The target is the plasmid maintenance system killer protein from Bradyrhizobium.

Target sequence: MNTFADERTEDVFHGRHRTDVPESVARRAARQIDILLAAARLEDCRIAGRGRIAKRRNTAPPTFCCNTEGQWWITFQWQLEKAVNIALEDTG

Starting antibody Fv, numbered sequentially along each chain: VH: EVQLVESGGGLVQPGGSLRLSCAASEFTIGKYDMSWVRQAPGKGLEWVSVILTSEEIYYADSVKGRFTISRDNSKNTLYLQMNSLRAEDTGVYYCARETFNAFNYWGQGTLVTVSS VL: DIQMTQSPSSLSASVGDRVTITCQASQDDDDYLNWYQQKPGKAPKLLIFDVDFLQTGVPSRFSASGSGTDFTFTISSLQPEDIATYYCHQSTDDGSTFGQGTRLEIK

In silico complex, binder last:
């Protein structure tokens, strides 16, 4: 299983510059991903989402999401006691 | 800019059928959960149906068995086939795009009138 | 299914007033709670999503809060252009539910 769904998300986590991601979004997303990767249980992921994460309807495996800033969201799955397939998405 | 344009509304007799279309532009319709939401004259919003990115489909109880939601990704268009229409189905029908369980884009609506 | 009870069903307020609308869900669900504005003859417009996040372009006088089953929508200083009907909305695994709406008028 992949930790990151794509290169953009991996770059953001590692602090690499992206012209397609606003700087404030990148900094907030990196902190949120750090929290997701450090989580021991799914409920600990709520810290990344300001005390809340949402479940996308009828996904298999279950997909969760939290807001980063405005139209930017982070999605992830919880498998084998860790966050996997983490993606930063621009929904606008 | 993201746009949704509904068409196919009109006057129809009870028991009749009507097919609504919603043409999407500036996004790929199959990448988002898509819903129909209706509003009877002078009344509130009522969710009708959703087709998820997984292709799973759900309906409000009031329309189950009579309405069918579908989409054609090659035409980037959402459909609502409405059969066995009743007077209470009268209203404006909106096409809406969901992003993480919120309807962030709406069409202008198309009016369906079911009347003798 | 979840039912959404919105209060009040209508209200009148003066320009500059603080306006508060409440929404109560019949069940505590982990799904999103959203708020929409609908002006006469227009499609609804998303104002607030995921309980308290402002949609892009929405003025800062709009805010919301809540948790569990109880949610609140606030306009801090009512403006003439805020005449509209406001709806709360929650998605679930198998559908969506709207509150019955709150019609807001300027007196």
């Amino acid at each position: 299983m992949n930790t990151f769904a794509d290169e953009r998300t991996e770059d953001v986590f590692h602090g690499r510059h992206r012209t397609d991601v606003p700087e404030s979004v990148a900094r907030r997303a990196a902190r949120q991903i750090d929290i997701l990767l450090a989580a021991a249980r799914l409920e600990d992921c709520r810290i990344a989402g300001r005390g809340r994460i949402a479940k996308r309807r009828n996904t298999a495996p279950p997909t969760f999401c939290c807001n980063t800033e405005g139209q930017w969201w982070i999605t992830f799955q919880w498998q084998l006691e860790k966050a996997v397939n983490i993606a930063l998405e621009d929904t606008g | 800019e993201v746009q949704l344009v509904e068409s196919g509304g009109g006057l129809v007799q009870p028991g009749g059928s009507l097919r609504l279309s919603c043409a999407a532009s500036e996004f790929t319709i199959g990448k988002y959960d898509m819903s129909w939401v209706r509003q009877a004259p002078g009344k509130g919003l009522e969710w009708v149906s959703v087709i998820l990115t997984s292709e799973e489909i759900y309906y409000a109880d009031s329309v189950k068995g009579r309405f069918t939601i579908s989409r054609d990704n090659s035409k980037n268009t959402l459909y609502l086939q409405m059969n066995s229409l009743r007077a209470e189905d009268t209203g404006v029908y909106y096409c809406a795009r969901e992003t993480f369980n919120a309807f962030n884009y709406w069409g202008q609506g198309t009016l369906v009138t079911v009347s003798s | 299914d979840i039912q959404m009870t919105q209060s009040p069903s209508s209200l009148s307020a003066s320009v500059g007033d603080r306006v508060t609308i409440t929404c109560q869900a019949s069940q505590d669900d982990d799904d999103y709670l959203n708020w929409y504005q609908q002006k006469p003859g227009k499609a609804p417009k998303l104002l607030i999503f995921d309980v308290d996040f402002l949609q892009t372009g929405v003025p800062s006088r709009f805010s919301a809060s809540g948790s569990g089953t109880d949610f609140t929508f606030t306009i801090s200083s009512l403006q003439p252009e805020d005449i509209a009907t406001y709806y709360c909305h929650q998605s679930t695994d198998d559908g969506s539910t709207f509150g019955q709406g709150t019609r807001l008028e300027i007196k």

Every structure here, and every gain, loss or tie, is a computational estimate rather than a measurement.

## Round 1: CDR-H3 and CDR-L2

Heavy-chain Phe100Ile + light-chain Phe53Leu is flagged for a large predicted affinity gain. The starting design has no reliable binding pose, but now Ile100 rests against target Cys65, Trp73 and Thr91, and Leu53 against target Arg50 and Asn67. Smaller aliphatic side chains may fit where the rings could not, though neither mutation can be credited alone. This design becomes the current lead.

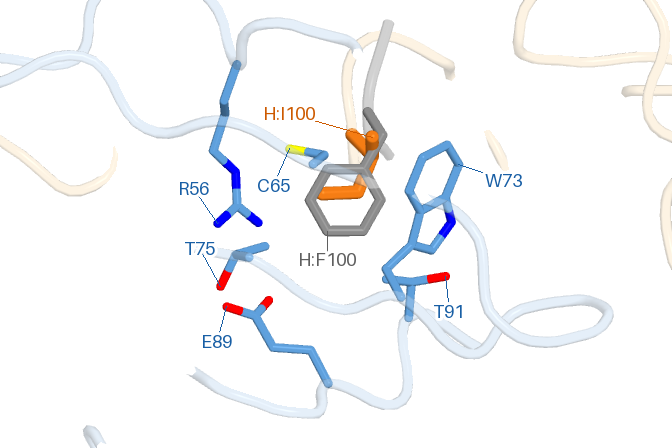
Heavy-chain Phe100Ile near target Cys65, Trp73 and Thr91, with the old side chain gray, the new one orange and target residues blue. These views use one predicted model apiece and draw its polar contacts as dashes; some don't hold up in repeat predictions, and the text doesn't count them.

## Round 2: CDR-H3 and CDR-L2

It would seem that heavy-chain Glu98Asp + light-chain Leu53Asn leaves predicted affinity lower. Asp98, though shorter, keeps the salt bridge to target Arg57. Asn53 trades leucine's packing on target Arg50 and Asn67 for a hydrogen bond to Arg50, plausibly a poor exchange because polar groups must shed water to pair up. The current lead stays.

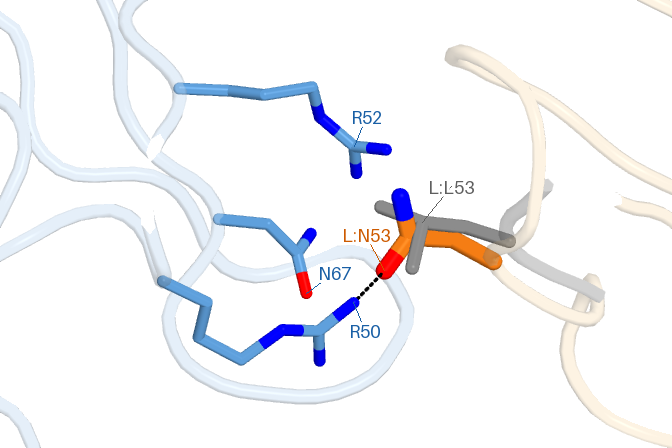
Light-chain Leu53Asn beside target Arg50, Arg52 and Asn67.

## Round 3: Both ends of CDR-H3

With heavy-chain Arg97Glu + Asn104His, the modelled interaction is severely undermined. In the current lead, Arg97 and Asn104 hydrogen-bond to the backbone of target Gly92 and Thr91, respectively, at the end of that chain. The variant has no dependable pose, so the charge reversal cannot be separated from the bulkier ring. Both are dropped.

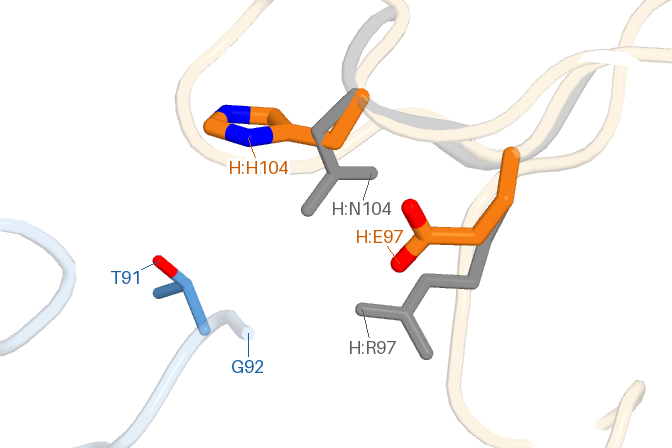
Heavy-chain Arg97Glu + Asn104His, laid onto the earlier design's pose, near target Thr91 and Gly92.

## Round 4: CDR-H3 and CDR-L3

Heavy-chain Glu98Asp + light-chain Asp93Tyr is flagged for a large predicted affinity loss. Glu98 pairs with target Arg57 and Asp93 bonds to the backbone of target Asn58, but the variant cannot be placed with confidence. Asp98 still allowed a pose in round 2, so suspicion falls on the large tyrosine or the combination. Neither is kept.

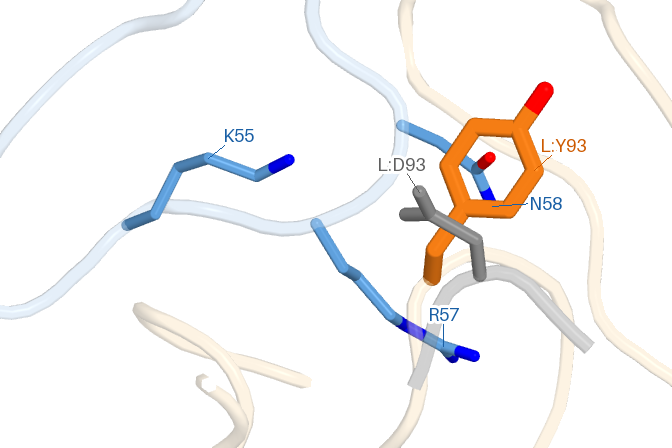
Light-chain Asp93Tyr, overlaid on the earlier design's pose, near target Lys55, Arg57 and Asn58.

## Round 5: CDR-H1 and CDR-L2

Heavy-chain Ser35Arg + light-chain Thr56Asn appears to leave predicted affinity far lower, and is discarded. Ser35 has no consistent target contact and Thr56 only grazes target Gln71, so the contacts do not explain why no clear pose remains. Position 35 usually faces inward between the antibody domains, where arginine might disturb the loops.

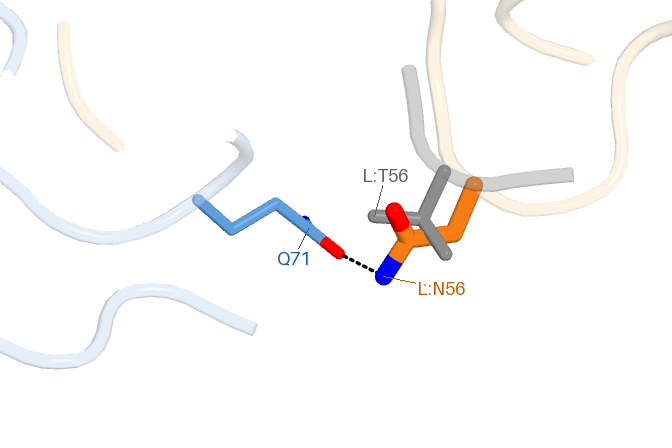
Light-chain Thr56Asn beside target Gln71.

## Round 6: Both ends of CDR-H3

Owing to heavy-chain Arg97Ser + Asn104Glu, the predicted interaction is greatly weakened. As in round 3, both residues that bond to the backbone of target Thr91 and Gly92 are replaced, and no convincing pose emerges. At least one of them probably helps secure the target's tail, so the current lead keeps both.

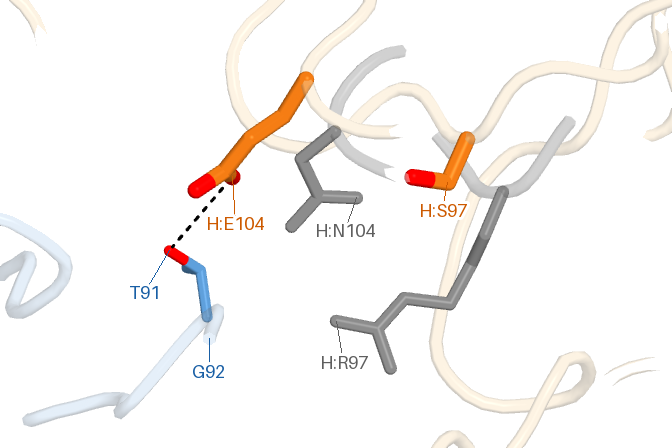
Heavy-chain Arg97Ser + Asn104Glu near target Thr91 and Gly92.

## Round 7: CDR-H2 and CDR-H3

Heavy-chain Leu52His + Ile100Trp raises a flag for a steep drop in predicted affinity. Leu52 lies against target Asn58 and Ile100 against target Cys65, Trp73 and Thr91; with the replacements, the pose becomes uncertain. The starting phenylalanine at 100 also went with an uncertain pose, suggesting limited room, although His52 may contribute. The pair is set aside.

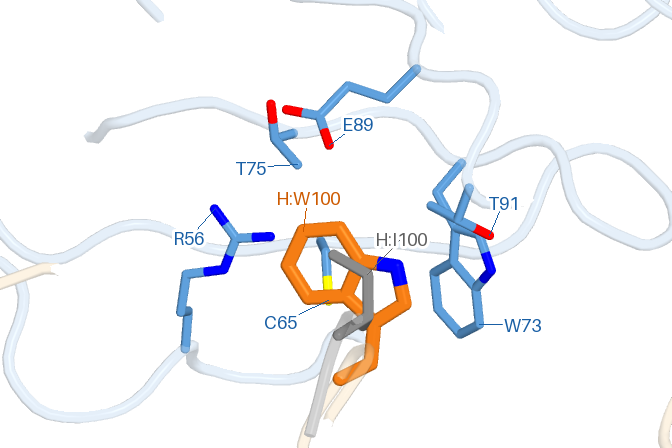
Heavy-chain Ile100Trp near target Cys65, Trp73 and Thr91.

## Round 8: CDR-L3

It would seem that light-chain Ser91Arg + Gly95Phe leaves computed affinity much lower. Ser91 brushes target Arg57, and the backbone of Gly95 hydrogen-bonds to it. The variant yields no trustworthy pose, perhaps because two large side chains, one of them positive, crowd that arginine. Neither carries forward.

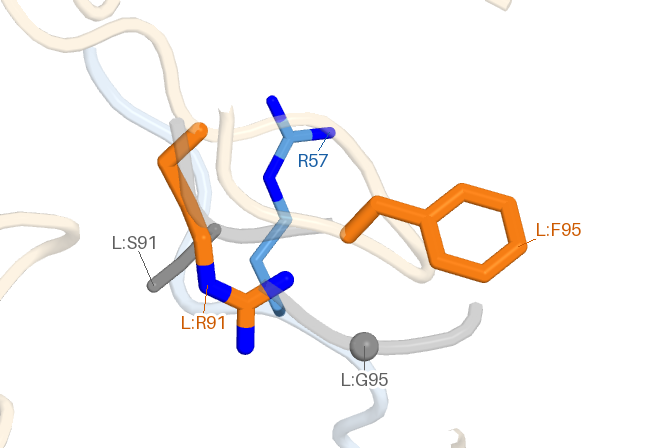
Light-chain Ser91Arg + Gly95Phe around target Arg57.

## Round 9: CDR-L1 and CDR-L3

With light-chain Tyr32Leu + Asp93His, the modelled interaction is essentially undisturbed. Leu32 preserves the packing on target Ala54 and adds target Trp73. His93 bonds to target Asn58 through its own backbone, whereas Asp93 bonded to that residue's backbone. Neither the tyrosine ring nor the negative charge looks essential, but the tie leaves the current lead in place.

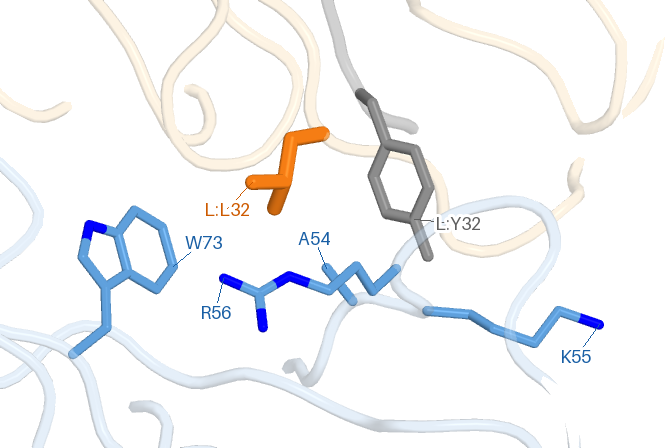
Light-chain Tyr32Leu near target Ala54, Lys55 and Trp73.

## Round 10: CDR-H3 and CDR-L2

Heavy-chain Arg97Gly + light-chain Asp50Asn is flagged as making little difference to predicted affinity, and is not adopted. Gly97 gives up the bond to target Gly92. Asn50 still touches target Trp73 and bonds to the backbone of target Arg52, but salt bridges to that arginine from light-chain 50 and Asp52 disappear.

New contacts may compensate, including heavy-chain Asp33 with target Arg57 and heavy-chain Tyr58 with target Asn58. Since Arg97 is dispensable here, Asn104 becomes the likelier explanation for rounds 3 and 6.

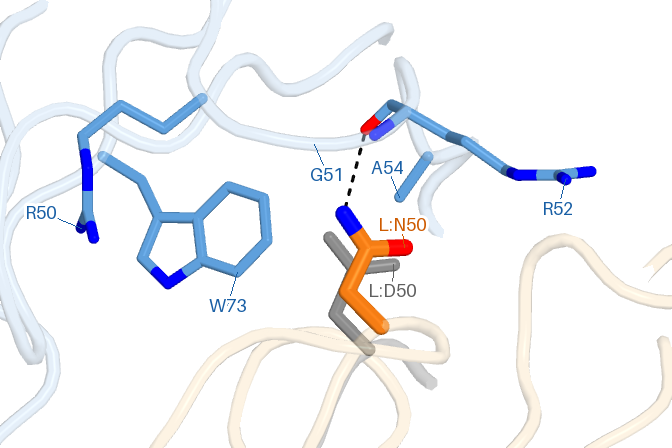
Light-chain Asp50Asn near target Arg50, Arg52 and Trp73.

## Round 11: CDR-H3 and CDR-L3

Heavy-chain Glu98Tyr + light-chain Gly95Glu seems to leave predicted affinity about where it was. Tyr98 packs against target Arg57 in place of the salt bridge, and Glu95 loses glycine's backbone bond to it. Heavy-chain Asp33 picks up a salt bridge to Arg57, suggesting that this arginine can change acidic partners. The current lead is unchanged.

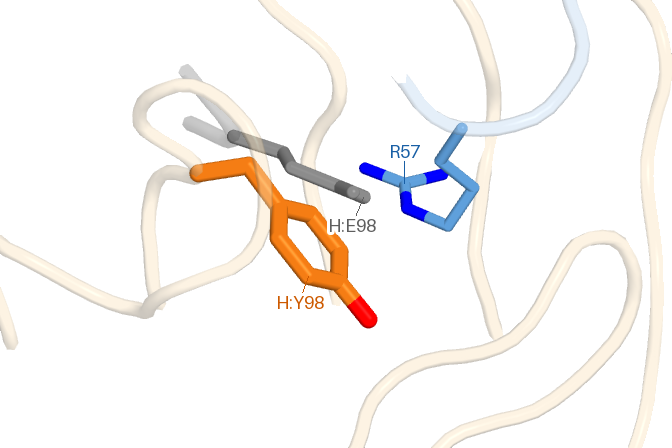
Heavy-chain Glu98Tyr beside target Arg57.

## Round 12: CDR-H3

Due to heavy-chain Ile100Trp + Asn104His, the computed interaction is badly undermined. The mutations replace the isoleucine against target Cys65, Trp73 and Thr91 and the asparagine bonded to Thr91's backbone, and no settled pose results. Each has accompanied a large loss before, consistent with tight spaces, though neither is tested alone. Both are rejected.

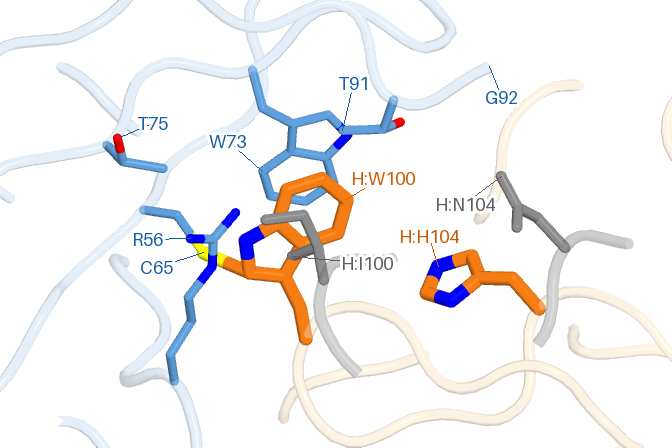
Heavy-chain Ile100Trp + Asn104His near target Cys65, Trp73, Thr91 and Gly92.

## Round 13: CDR-L2 and CDR-L3

Light-chain Asp50Lys + Gly95Asn draws a flag for a large predicted affinity loss, and no reliable pose survives. Asp50 forms a salt bridge with target Arg52, while Gly95 bonds to target Arg57. Neutral Asn50 and Glu95 were each tolerated earlier, so repulsion between lysine and the nearby target arginines is a reasonable suspect. The current lead stands.

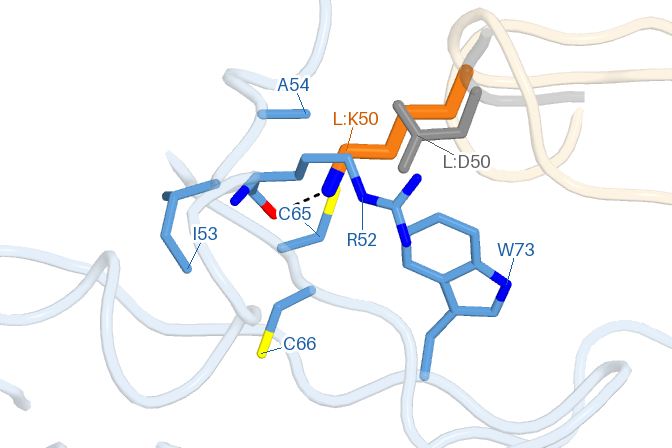
Light-chain Asp50Lys near target Arg52, Ala54 and Trp73.

## Round 14: CDR-L2 and CDR-L3

It would seem that light-chain Asp50Trp + Ser91Gln leaves predicted affinity lower, so neither is retained. Trp50 spreads across target Arg52, Ile53, Ala54, Cys66, Asn67 and Trp73, and Gln91 turns a glancing contact with target Arg57 into packing and a hydrogen bond.

However, the salt bridge at 50 goes, as do the bonds from heavy-chain Asn101 and light-chain Asp93 to the backbone of target Lys55 and Asn58. Added bulk may be displacing those neighbors.

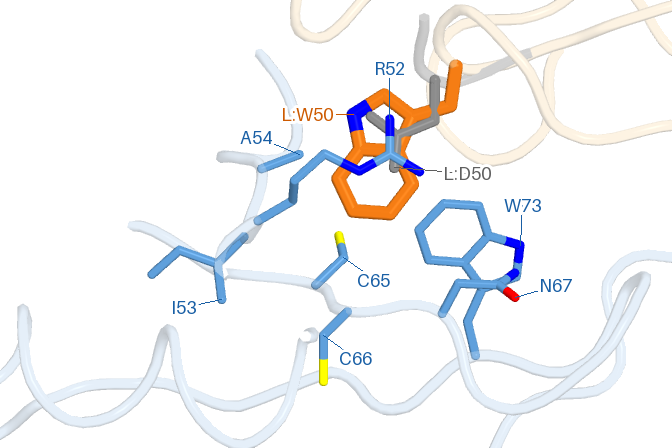
Light-chain Asp50Trp near target Arg52, Ile53, Ala54, Cys66, Asn67 and Trp73.

## Round 15: CDR-H3

Under heavy-chain Arg97Lys + Thr99Lys, the predicted interaction is largely undisturbed. Lys97 only skims target Thr91 and Gly92, losing arginine's hydrogen bond, while Lys99 packs on Thr91 as threonine did. Heavy-chain Asn104 gains a bond to Gly92's backbone and heavy-chain Tyr32 meets Thr91, possibly offsetting the loss. The current lead remains.

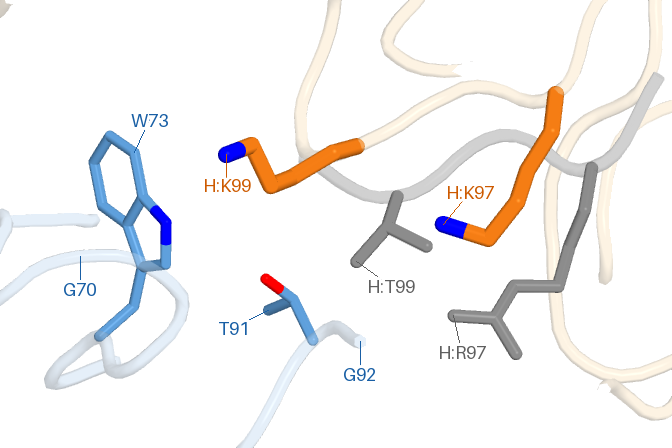
Heavy-chain Arg97Lys + Thr99Lys near target Thr91 and Gly92.

## Round 16: CDR-H2 and CDR-L3

Heavy-chain Leu52Phe + light-chain Thr92Lys is flagged for a predicted affinity gain. Phe52 extends leucine's packing on target Asn58 to target Arg57, where an aromatic face suits the flat, positive guanidinium group. Lys92 loses threonine's backbone bond to Arg57, but light-chain Asp93 supplies one.

Some packing on target Ala54, Trp73 and Thr91 is lost elsewhere. The phenylalanine is the more obvious contributor, though it is not isolated, and both mutations enter the current lead.

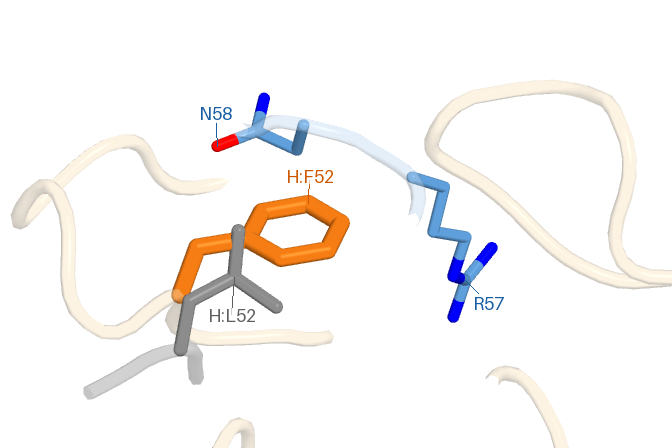
Heavy-chain Leu52Phe beside target Arg57 and Asn58.

## Round 17: CDR-H3 and CDR-L1

Heavy-chain Ala102Tyr + light-chain Tyr32Ile appears to leave predicted affinity higher. Ala102 has no lasting contact, whereas Tyr102 both packs against and hydrogen-bonds to target Trp73, probably using space that was empty. Ile32 exchanges tyrosine's bond to the backbone of target Lys55 for nonpolar contact with target Ala54.

The backbones of light-chain Lys92 and Asp93 also gain bonds to target Arg57 and Asn58, while a few other contacts lapse. The pair joins the current lead.

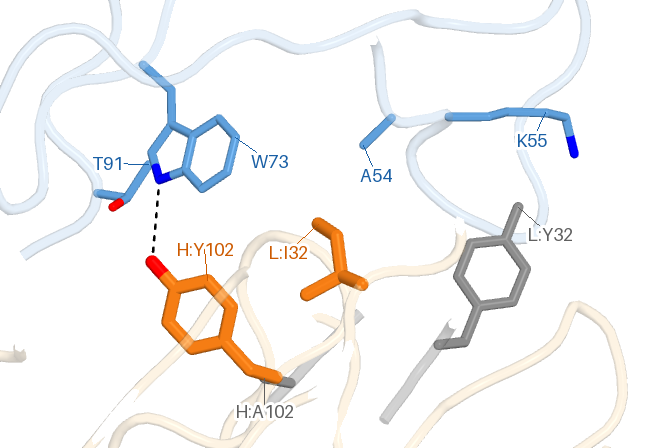
Heavy-chain Ala102Tyr + light-chain Tyr32Ile near target Ala54, Lys55 and Trp73.

## Round 18: CDR-H3

Due to heavy-chain Arg97Lys + Thr99Ser, the modelled interaction is reinforced. Lys97 keeps the bond that Arg97 now makes to the backbone of target Thr91, and Ser99 replaces packing on Thr91 with a hydrogen bond. Heavy-chain Tyr32 gains contacts with target Asp90 and Thr91, and heavy-chain Ile100 reaches target Arg56.

Lys97 was part of a tie in round 15, which hints that the small serine matters, although the background differs. Both are carried forward.

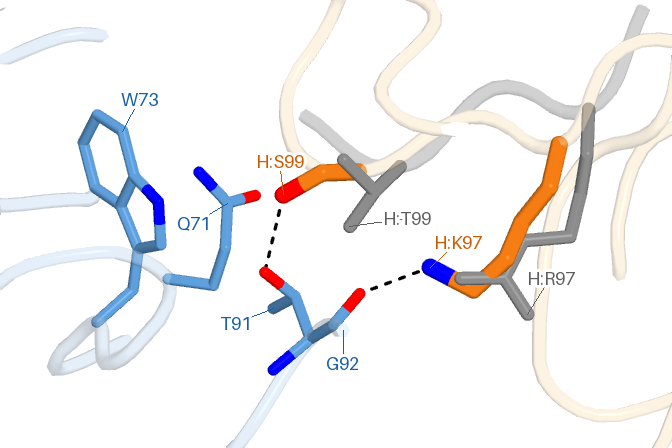
Heavy-chain Arg97Lys + Thr99Ser near target Thr91 and Gly92.

## What the predictions favor

The best design overall combines rounds 1, 16, 17 and 18, with a confidently modelled interface and far better predicted binding than the start.

Final sequence: VH: EVQLVESGGGLVQPGGSLRLSCAASEFTIGKYDMSWVRQAPGKGLEWVSVIFTSEEIYYADSVKGRFTISRDNSKNTLYLQMNSLRAEDTGVYYCAKESINYFNYWGQGTLVTVSS VL: DIQMTQSPSSLSASVGDRVTITCQASQDDDDILNWYQQKPGKAPKLLIFDVDLLQTGVPSRFSASGSGTDFTFTISSLQPEDIATYYCHQSKDDGSTFGQGTRLEIK

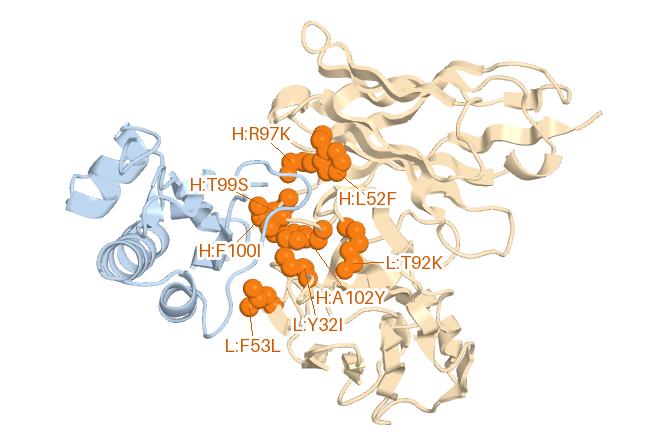
The whole final complex, with the target pale blue, the binder pale orange and side chains that differ from the start as orange spheres.

Around target Trp73, the predictions favor nonpolar side chains sized to fit: heavy-chain Ile100 against Cys65 and Trp73, heavy-chain Tyr102 against Trp73 and Gln71, light-chain Ile32 on Ala54, and light-chain Leu53 on Arg50 and Asn67. Most of this evidence comes from paired mutations, so individual preferences are inferences.

The target's arginines suit acidic or aromatic partners. Light-chain Asp50 and Asp52 pair with Arg50 and Arg52, while heavy-chain Glu98 and Phe52 meet Arg57, though individual salt bridges appear replaceable. Hydrogen bonds from heavy-chain Asn101 and the CDR-L3 backbone hold the target loop from Lys55 to Asn58.

The target's tail, Asp90 to Gly92, favors hydrogen-bonding groups: heavy-chain Tyr32, Lys97, Ser99, Asn104 and Tyr105. Position 97 looks adaptable, whereas every replacement of Asn104 accompanies a large predicted loss.

The predictions argue against aromatic bulk at heavy-chain 100, arginine at heavy-chain 35, lysine or tryptophan at light-chain 50, longer side chains at light-chain 91, and tyrosine at light-chain 93. Extra contact seems most useful where it fills free space and leaves the neighboring backbone hydrogen bonds intact.